# Fitting a helical minibinder to a DUF484 protein

The target was a DUF484 family protein from Gallaecimonas, possibly a single domain of it. Its site comprised a long helical stretch and a neighbouring helical patch from later in the chain.

Target sequence: MSESNTASLLALDEDLIAEYLESNPDFFHRNPRLLERLRLPHGERGSVSLLERQLELARHRHQNLEEEITGLLSVAAHNEQVAVACHRLSLEAMASSSLDQLIALLGEGVRRHLGMEISRLVLCARLAETQHKALQSVYARLEKGAYFGRLTEDEKRLLLGHAPQRAGSLALMPVRKDAELLGIWVIASPDPGHFQPDMDALLISQLCEVVALKIASFGHGRLR

The starting binder, 88 residues in three helices: SDDDERDRRELRRLARKIRRDGGLDGLSLRELRFILRYLRRFIRFLEEQIDFYGRSDDGRRFYRQYRRQLRRAHRVESHLLDAIEAAE

Predicted starting complex, target first:
């Protein structure tokens, strides 16, 4: 082979080379030593073989695929459980005949359907002025909707009852009608990863709308 | 119901198996089809939430989050369909 023919062949454009390799999938099978000698730029190592790079990409894709699948399946299962629980609780709330029955339902139903150990509906109309003052920071945090986070010890005592328990995760759901806060629904679990706030907020807020309508129907909300 | 709880238990079992195996290769055709049916229920739920939040300016953050989850769900659906085709 002459040098001039070799130099002419090496002047191929990148698109033609890529098209050739795509049209000849057995090329590297026929040329295994070339596959091992090809080097790719690498920011940390200077260069790596094409085979090493393909193995890196395959490993990253395989790890990402597994995590993506299992992560999504976990989200789907949790979401179905919450959606079914909220639907059942909404039906039971609509059937309630008194405010005390509604409060009891939310406690028992959340434990039964969502696996939460703590559920308490705190009605604003039943709070003393000193308790309202102690909860002003909570009211401010609820202006954006549901709150997922920590409370001070005084806030826990007012919202969780006589003996505040260690909670790994905690959700405060505002119960509103016509922008008026009628109550705060406190839900807690010892599991710090129990809530998925971006998925749970809609489902629980729809239930909170039903609860707000029922509270107002019993005449315990602030009517103005 | 007992059937809904049984389905969630099976889905969690299969998720653990996928994690153990590092992928879908260890699943039977029946198991793959079960996961696909469950995933499609979740996709329908996501589409309903996206439609609901698309009507509200206040819900734009949740709209974007549900859209992100829907894109994830469609990618997983594509992988399941490929695995089902390979197993048939």
């Amino acid at each position: 082979m002459s040098e001039s023919n070799t130099a002419s062949l090496l002047a191929l454009d990148e698109d033609l080379i890529a098209e050739y390799l795509e049209s000849n999938p057995d090329f590297f099978h026929r040329n295994p030593r070339l596959l091992e000698r090809l080097r790719l730029p690498h920011g940390e190592r200077g260069s790596v073989s094409l085979l090493e790079r393909q193995l890196e990409l395959a490993r990253h894709r395989h790890q990402n695929l597994e995590e993506e699948i299992t992560g999504l399946l976990s989200v789907a299962a949790h979401n179905e459980q919450v959606a079914v629980a909220c639907h059942r609780l909404s039906l039971e709330a609509m059937a309630s005949s008194s405010l005390d029955q509604l409060i009891a339902l939310l406690g028992e139903g959340v434990r039964r359907h969502l696996g939460m150990e703590i559920s308490r509906l705190v009605l604003c109309a039943r709070l003393a002025e000193t308790q309202h003052k102690a909860l002003q920071s909570v009211y401010a945090r609820l202006e954006k909707g549901a709150y997922f986070g920590r409370l001070t010890e005084d806030e826990k005592r007012l919202l969780l009852g006589h003996a505040p328990q260690r909670a790994g995760s905690l959700a405060l759901m505002p119960v509103r009608k016509d922008a008026e806060l009628l109550g705060i629904w406190v839900i807690a679990s010892p599991d710090p990863g129990h809530f998925q706030p971006d998925m749970d907020a809609l489902l629980i807020s729809q239930l909170c709308e039903v609860v707000a309508l029922k509270i107002a129907s019993f005449g315990h909300g602030r009517l103005r | 119901s007992d059937d809904d709880e049984r389905d969630r238990r099976e889905l969690r079992r299969l998720a653990r198996k996928i994690r153990r195996d590092g992928g879908l290769d260890g699943l039977s055709l029946r198991e793959l089809r079960f996961i696909l049916r469950y995933l499609r229920r979740f996709i329908r739920f996501l589409e309903e939430q996206i439609d609901f939040y698309g009507r509200s300016d206040d819900g734009r953050r949740f709209y974007r989050q549900y859209r992100r989850q829907l894109r994830r769900a469609h990618r997983v659906e594509s992988h399941l369909l490929d695995a089902i085709e390979a197993a048939e």

All structures and binding changes here are computational predictions, not observations. Each round mutated the parent sequence, meaning the best binder so far.

## The faces of helices 2 and 3

Round 1, F42V/L46A, was predicted to destabilize the complex severely. In binder helix 2, F42 had rested against target A76, N79 and M199, bridging both parts of the site, while L46 only grazed M199. The mutant could not be placed reliably. Shrinking both side chains may have hollowed out the interface, though neither was tested alone.

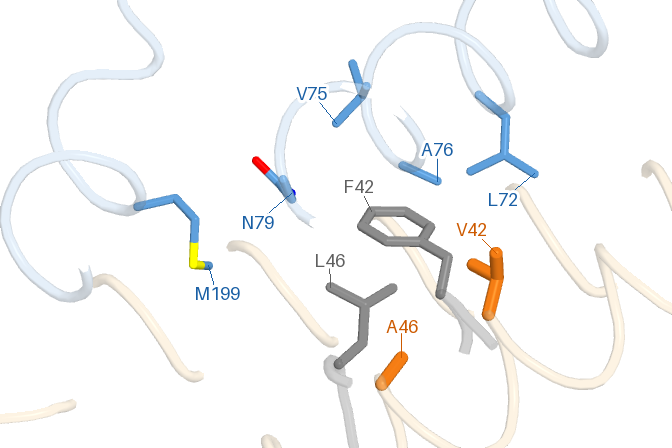
F42V/L46A near target L72, V75, A76, N79 and M199, with old side chains gray, new ones orange and target residues blue. Here and below, any dashes link polar atoms that lie close in one sampled model; only those that persist from model to model count as bonds in the text.

In round 2, D4E/V76A was inferior by the score. Binder V76, in helix 3, had fitted against target E68, I69 and L72; alanine only brushed the last two. In helix 1, D4 had no lasting contact, and glutamate brought negative charge close to target E80. Lost packing, repulsion or both could have been responsible.

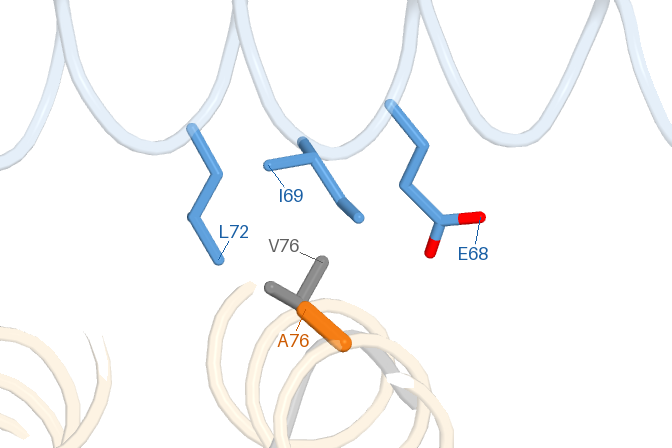
V76A beside target E68, I69 and L72.

R72A, in round 3, was predicted to destabilize the complex. This helix 3 arginine had lain against target L72, which alanine scarcely reached. Arginine has a hydrocarbon stem beneath its charged tip, and that stem probably helped cover the leucine.

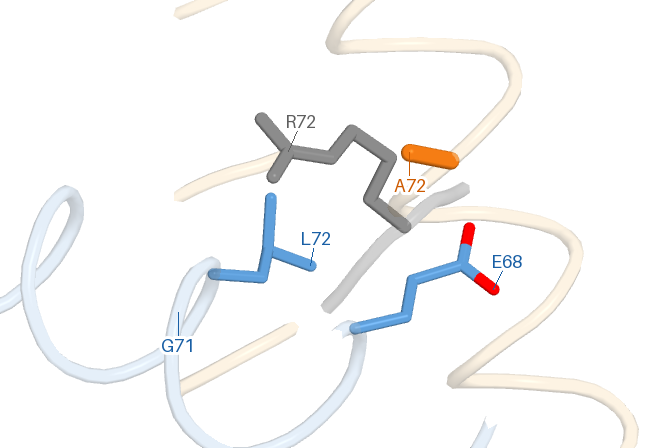
R72A beside target E68, G71 and L72.

## Helix 1, its loop and the adjoining helices

Round 4 combined I18L/Y66F and was far inferior by the score. Binder I18, in helix 1, had contacted target I69 and T70, but leucine kept only T70. In helix 3, F66 sat closer to target M199 and L202 than tyrosine had. Elsewhere, binder R19 lost its salt bridge to target E66, and binder F45 left target N79. These conservative substitutions may together have shifted the fit.

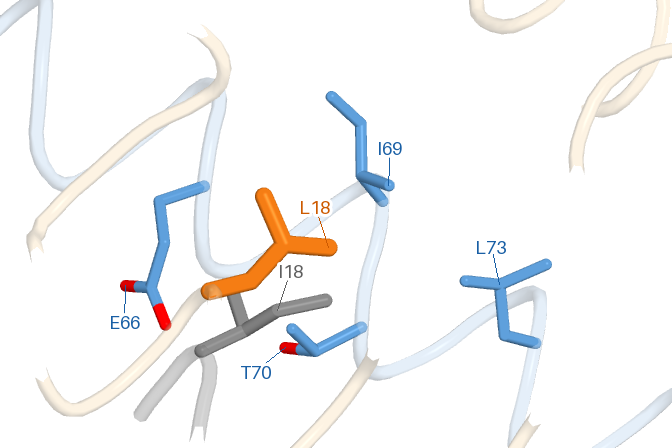
I18L near target E66, I69, T70 and L73.

For L11W/F45M, round 5 predicted a large destabilization. Binder L11 in helix 1 had met target L73 and A77, and F45 in helix 2 had met target N79 and L203. No dependable binding arrangement emerged. Tryptophan may have been too bulky, or flexible methionine a poor substitute for a flat ring.

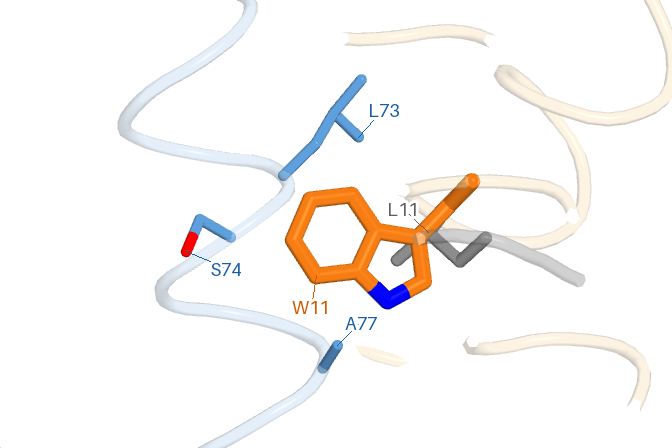
L11W near target L73, S74 and A77.

G22T/L46Y in round 6 was far inferior by the score. Binder G22, in the loop after helix 1, had lightly touched target H62 and E66, and L46 had lain just within reach of target M199. The mutant's position was again uncertain. Threonine restricts a backbone more than glycine does, and tyrosine needs more room than leucine, so either could have disturbed the fit.

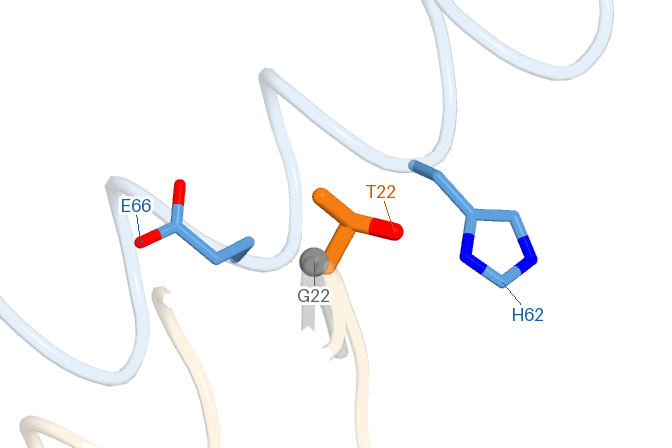
G22T near target H62 and E66.

Round 7, L11I/Y38F, was predicted to stabilize the complex and became the parent sequence. Binder I11 kept the contact with target L73 but gave up A77. In helix 2, F38 stayed against target A76 and A77, losing tyrosine's packing and hydrogen bond with target E80. A nonpolar ring suits those alanines, but the lost contacts did not explain the gain, and neither mutation was isolated.

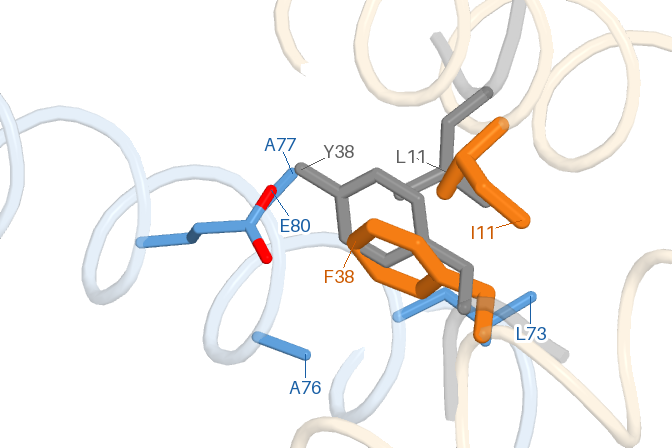
L11I/Y38F with target L73, A76, A77 and E80.

## The patches at target T70 and D198

A15I, in round 8, left predicted stability essentially unchanged and was not kept. In helix 1, alanine had touched target T70, and isoleucine added L73 and S74. Contacts in helix 3 also shifted: binder Y66 gained a hydrogen bond to target Q206, while binder Q65 left target D198. More contact did not yield a better design.

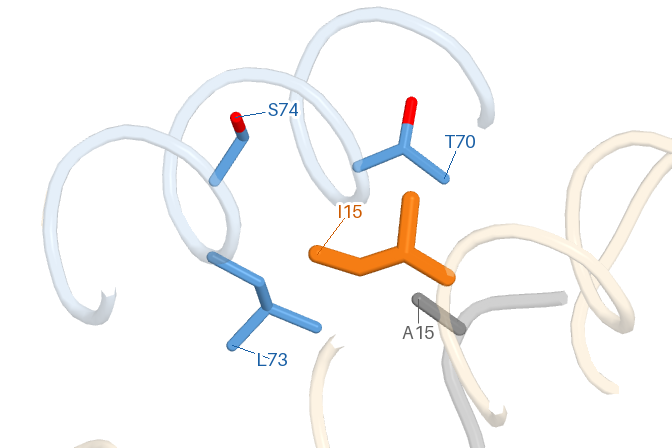
A15I beside target T70, L73 and S74.

Round 9, D4N/A15L, was level with the parent sequence by the score. Binder L15 reached the same target residues as isoleucine had, and uncharged N4 settled against target E80, which aspartate had only skimmed. Neither was carried forward.

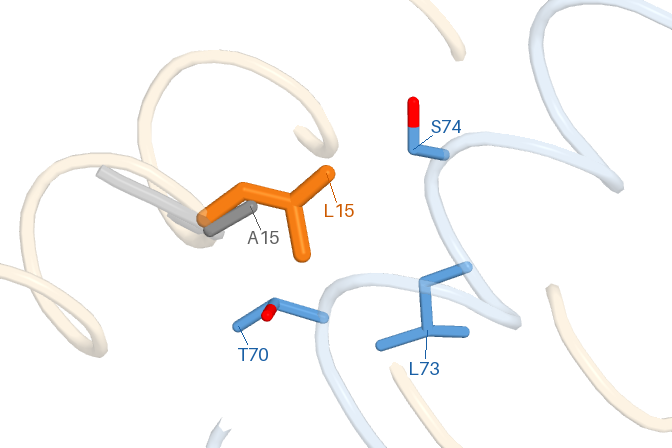
A15L beside target T70, L73 and S74.

In round 10, A15I/Q65I was superior by the score, and both mutations entered the parent sequence. Binder I15 again spanned target T70, L73 and S74, while I65 in helix 3 lay against target D198, as glutamine had. Since A15I alone had made little difference, the gain pointed to Q65I, at least alongside I15. The contact partner was unchanged, leaving the reason unclear.

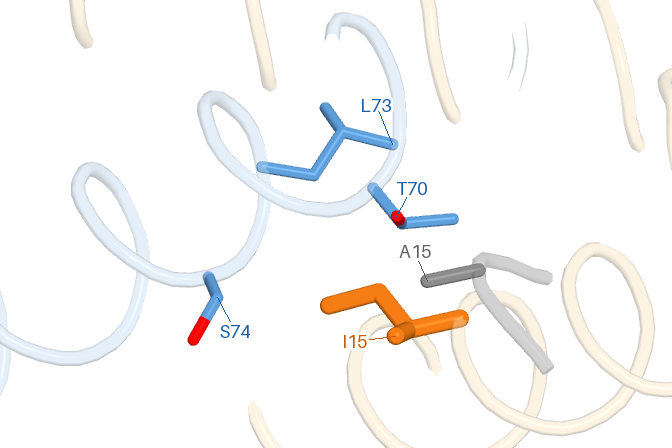
A15I, from A15I/Q65I, beside target T70, L73 and S74.

## The centre and rims of the site

A73W in round 11 was predicted to destabilize the complex greatly. This helix 3 alanine had only just reached target L72; tryptophan pressed against target L72, V75 and A76. Although binder Q49 gained a hydrogen bond to target Q206, binder L24, F42 and F45 lost their contacts with target I69, M199 and N79, respectively. The large ring probably acted as a wedge.

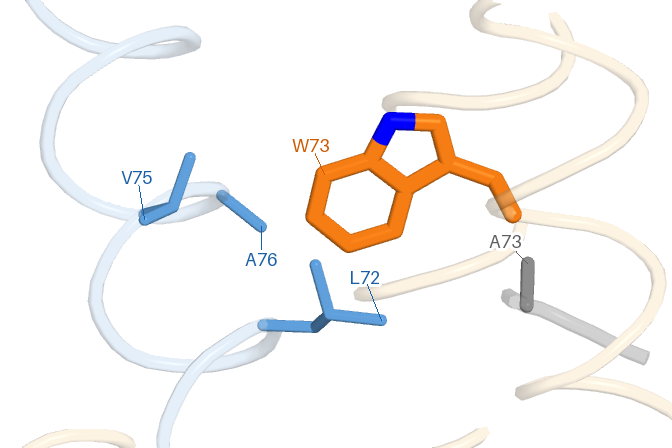
A73W against target L72, V75 and A76.

Round 12, R12K/R19K, produced no clear change in predicted stability and was set aside. In helix 1, K12 lost arginine's hydrogen bond to target Q81, while K19 still lay against target T70. Binder R8 also slipped off target A77. Both mutations preserved charge and a long stem, which apparently sufficed.

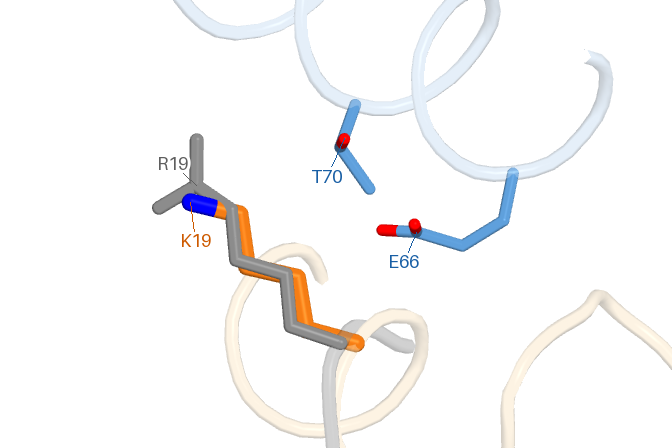
R19K near target E66 and T70.

With F62A, round 13 was superior by the score and supplied the next parent sequence. This helix 3 position contacted target L202 both before and after. Binder I65 now reached L202 too, and binder Y53 exchanged its contact there for a hydrogen bond to target Q206, while binder R75 lost packing against target E68. Removing the ring may have let its neighbours settle more favorably.

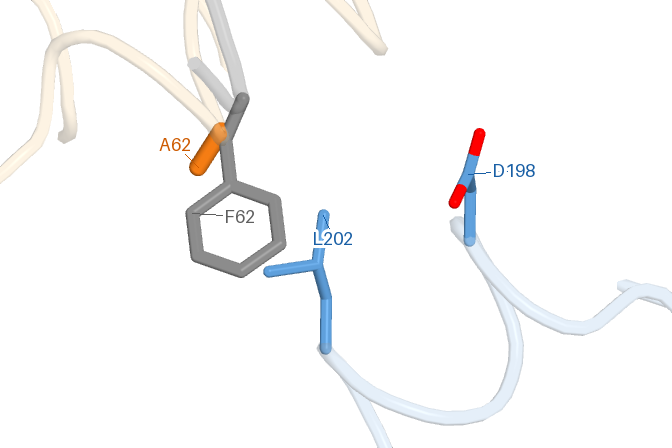
F62A near target D198 and L202.

R72Y, in round 14, was predicted neither to stabilize nor to destabilize the complex appreciably, so arginine stayed. Tyrosine kept the contact with target L72, added E68 and hydrogen-bonded to the backbone of both. Taken with R72A, this suggested that binder position 72 needed size more than charge.

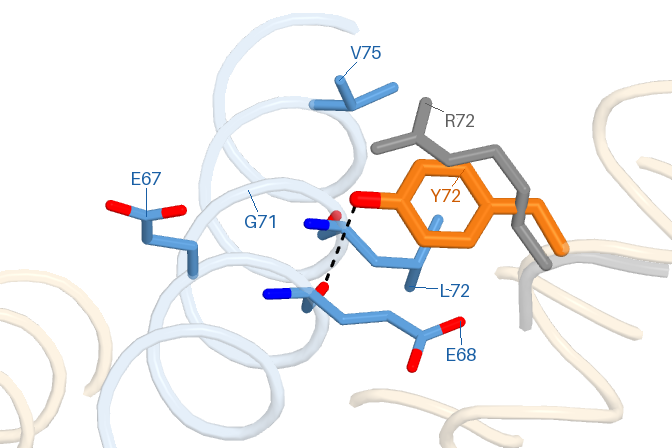
R72Y among target E67, E68, G71, L72 and V75.

Round 15, I15V, roughly matched the parent sequence by the score and was not adopted. The shorter binder side chain retained target T70 and L73 but lost S74, a contact that seemed to matter little.

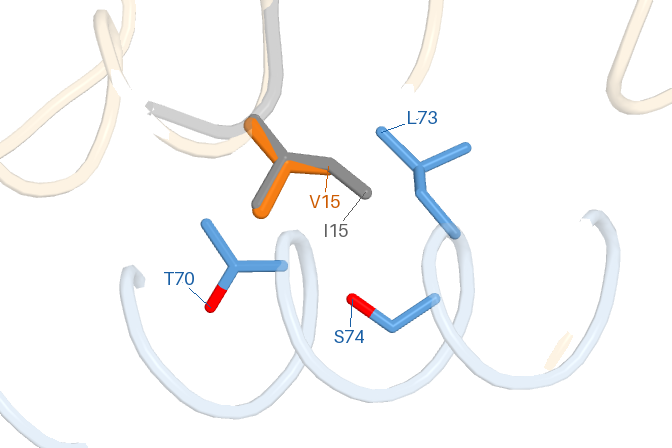
I15V beside target T70, L73 and S74.

## The assembled interface

The best design came from round 13 and carried L11I/A15I/Y38F/F62A/Q65I. It was far superior to the start by the score, with a confidently predicted interface.

Final sequence: SDDDERDRREIRRLIRKIRRDGGLDGLSLRELRFILRFLRRFIRFLEEQIDFYGRSDDGRRAYRIYRRQLRRAHRVESHLLDAIEAAE

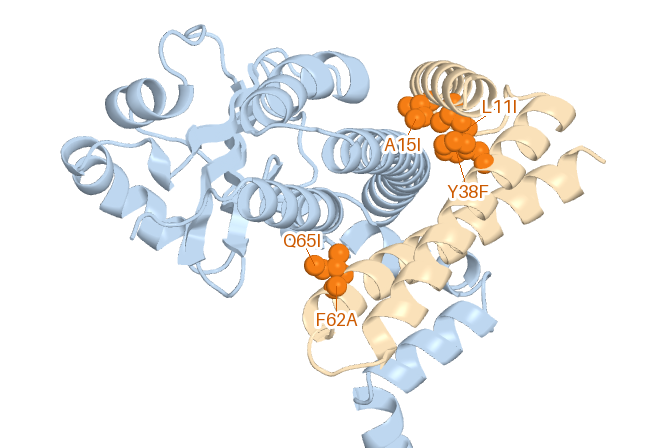
The final complex, with the target pale blue, the binder pale orange and side chains that differ from the start as orange spheres.

The predictions favored a close, largely nonpolar fit. Binder F38, F42 and F45 laid aromatic rings across target A76, A77, N79, M199 and L203, while binder I18, L24, I35 and V76 covered target I69, T70, L72 and L73. Where these were mutated, it was always in pairs, so their individual importance remained uncertain. Binder R8, R41, R61 and R75 formed salt bridges with target E80, D198 and E68, though these were not tested directly.

The clearest predicted preferences were for a large side chain at binder position 72, alanine over phenylalanine at 62, and isoleucine over glutamine at 65. Position 15 tolerated several aliphatic residues. The predictions argued against bulk at binder position 73 and, less conclusively, against enlarging 11 or 22, shrinking 42 or 76, or placing extra negative charge near target E80.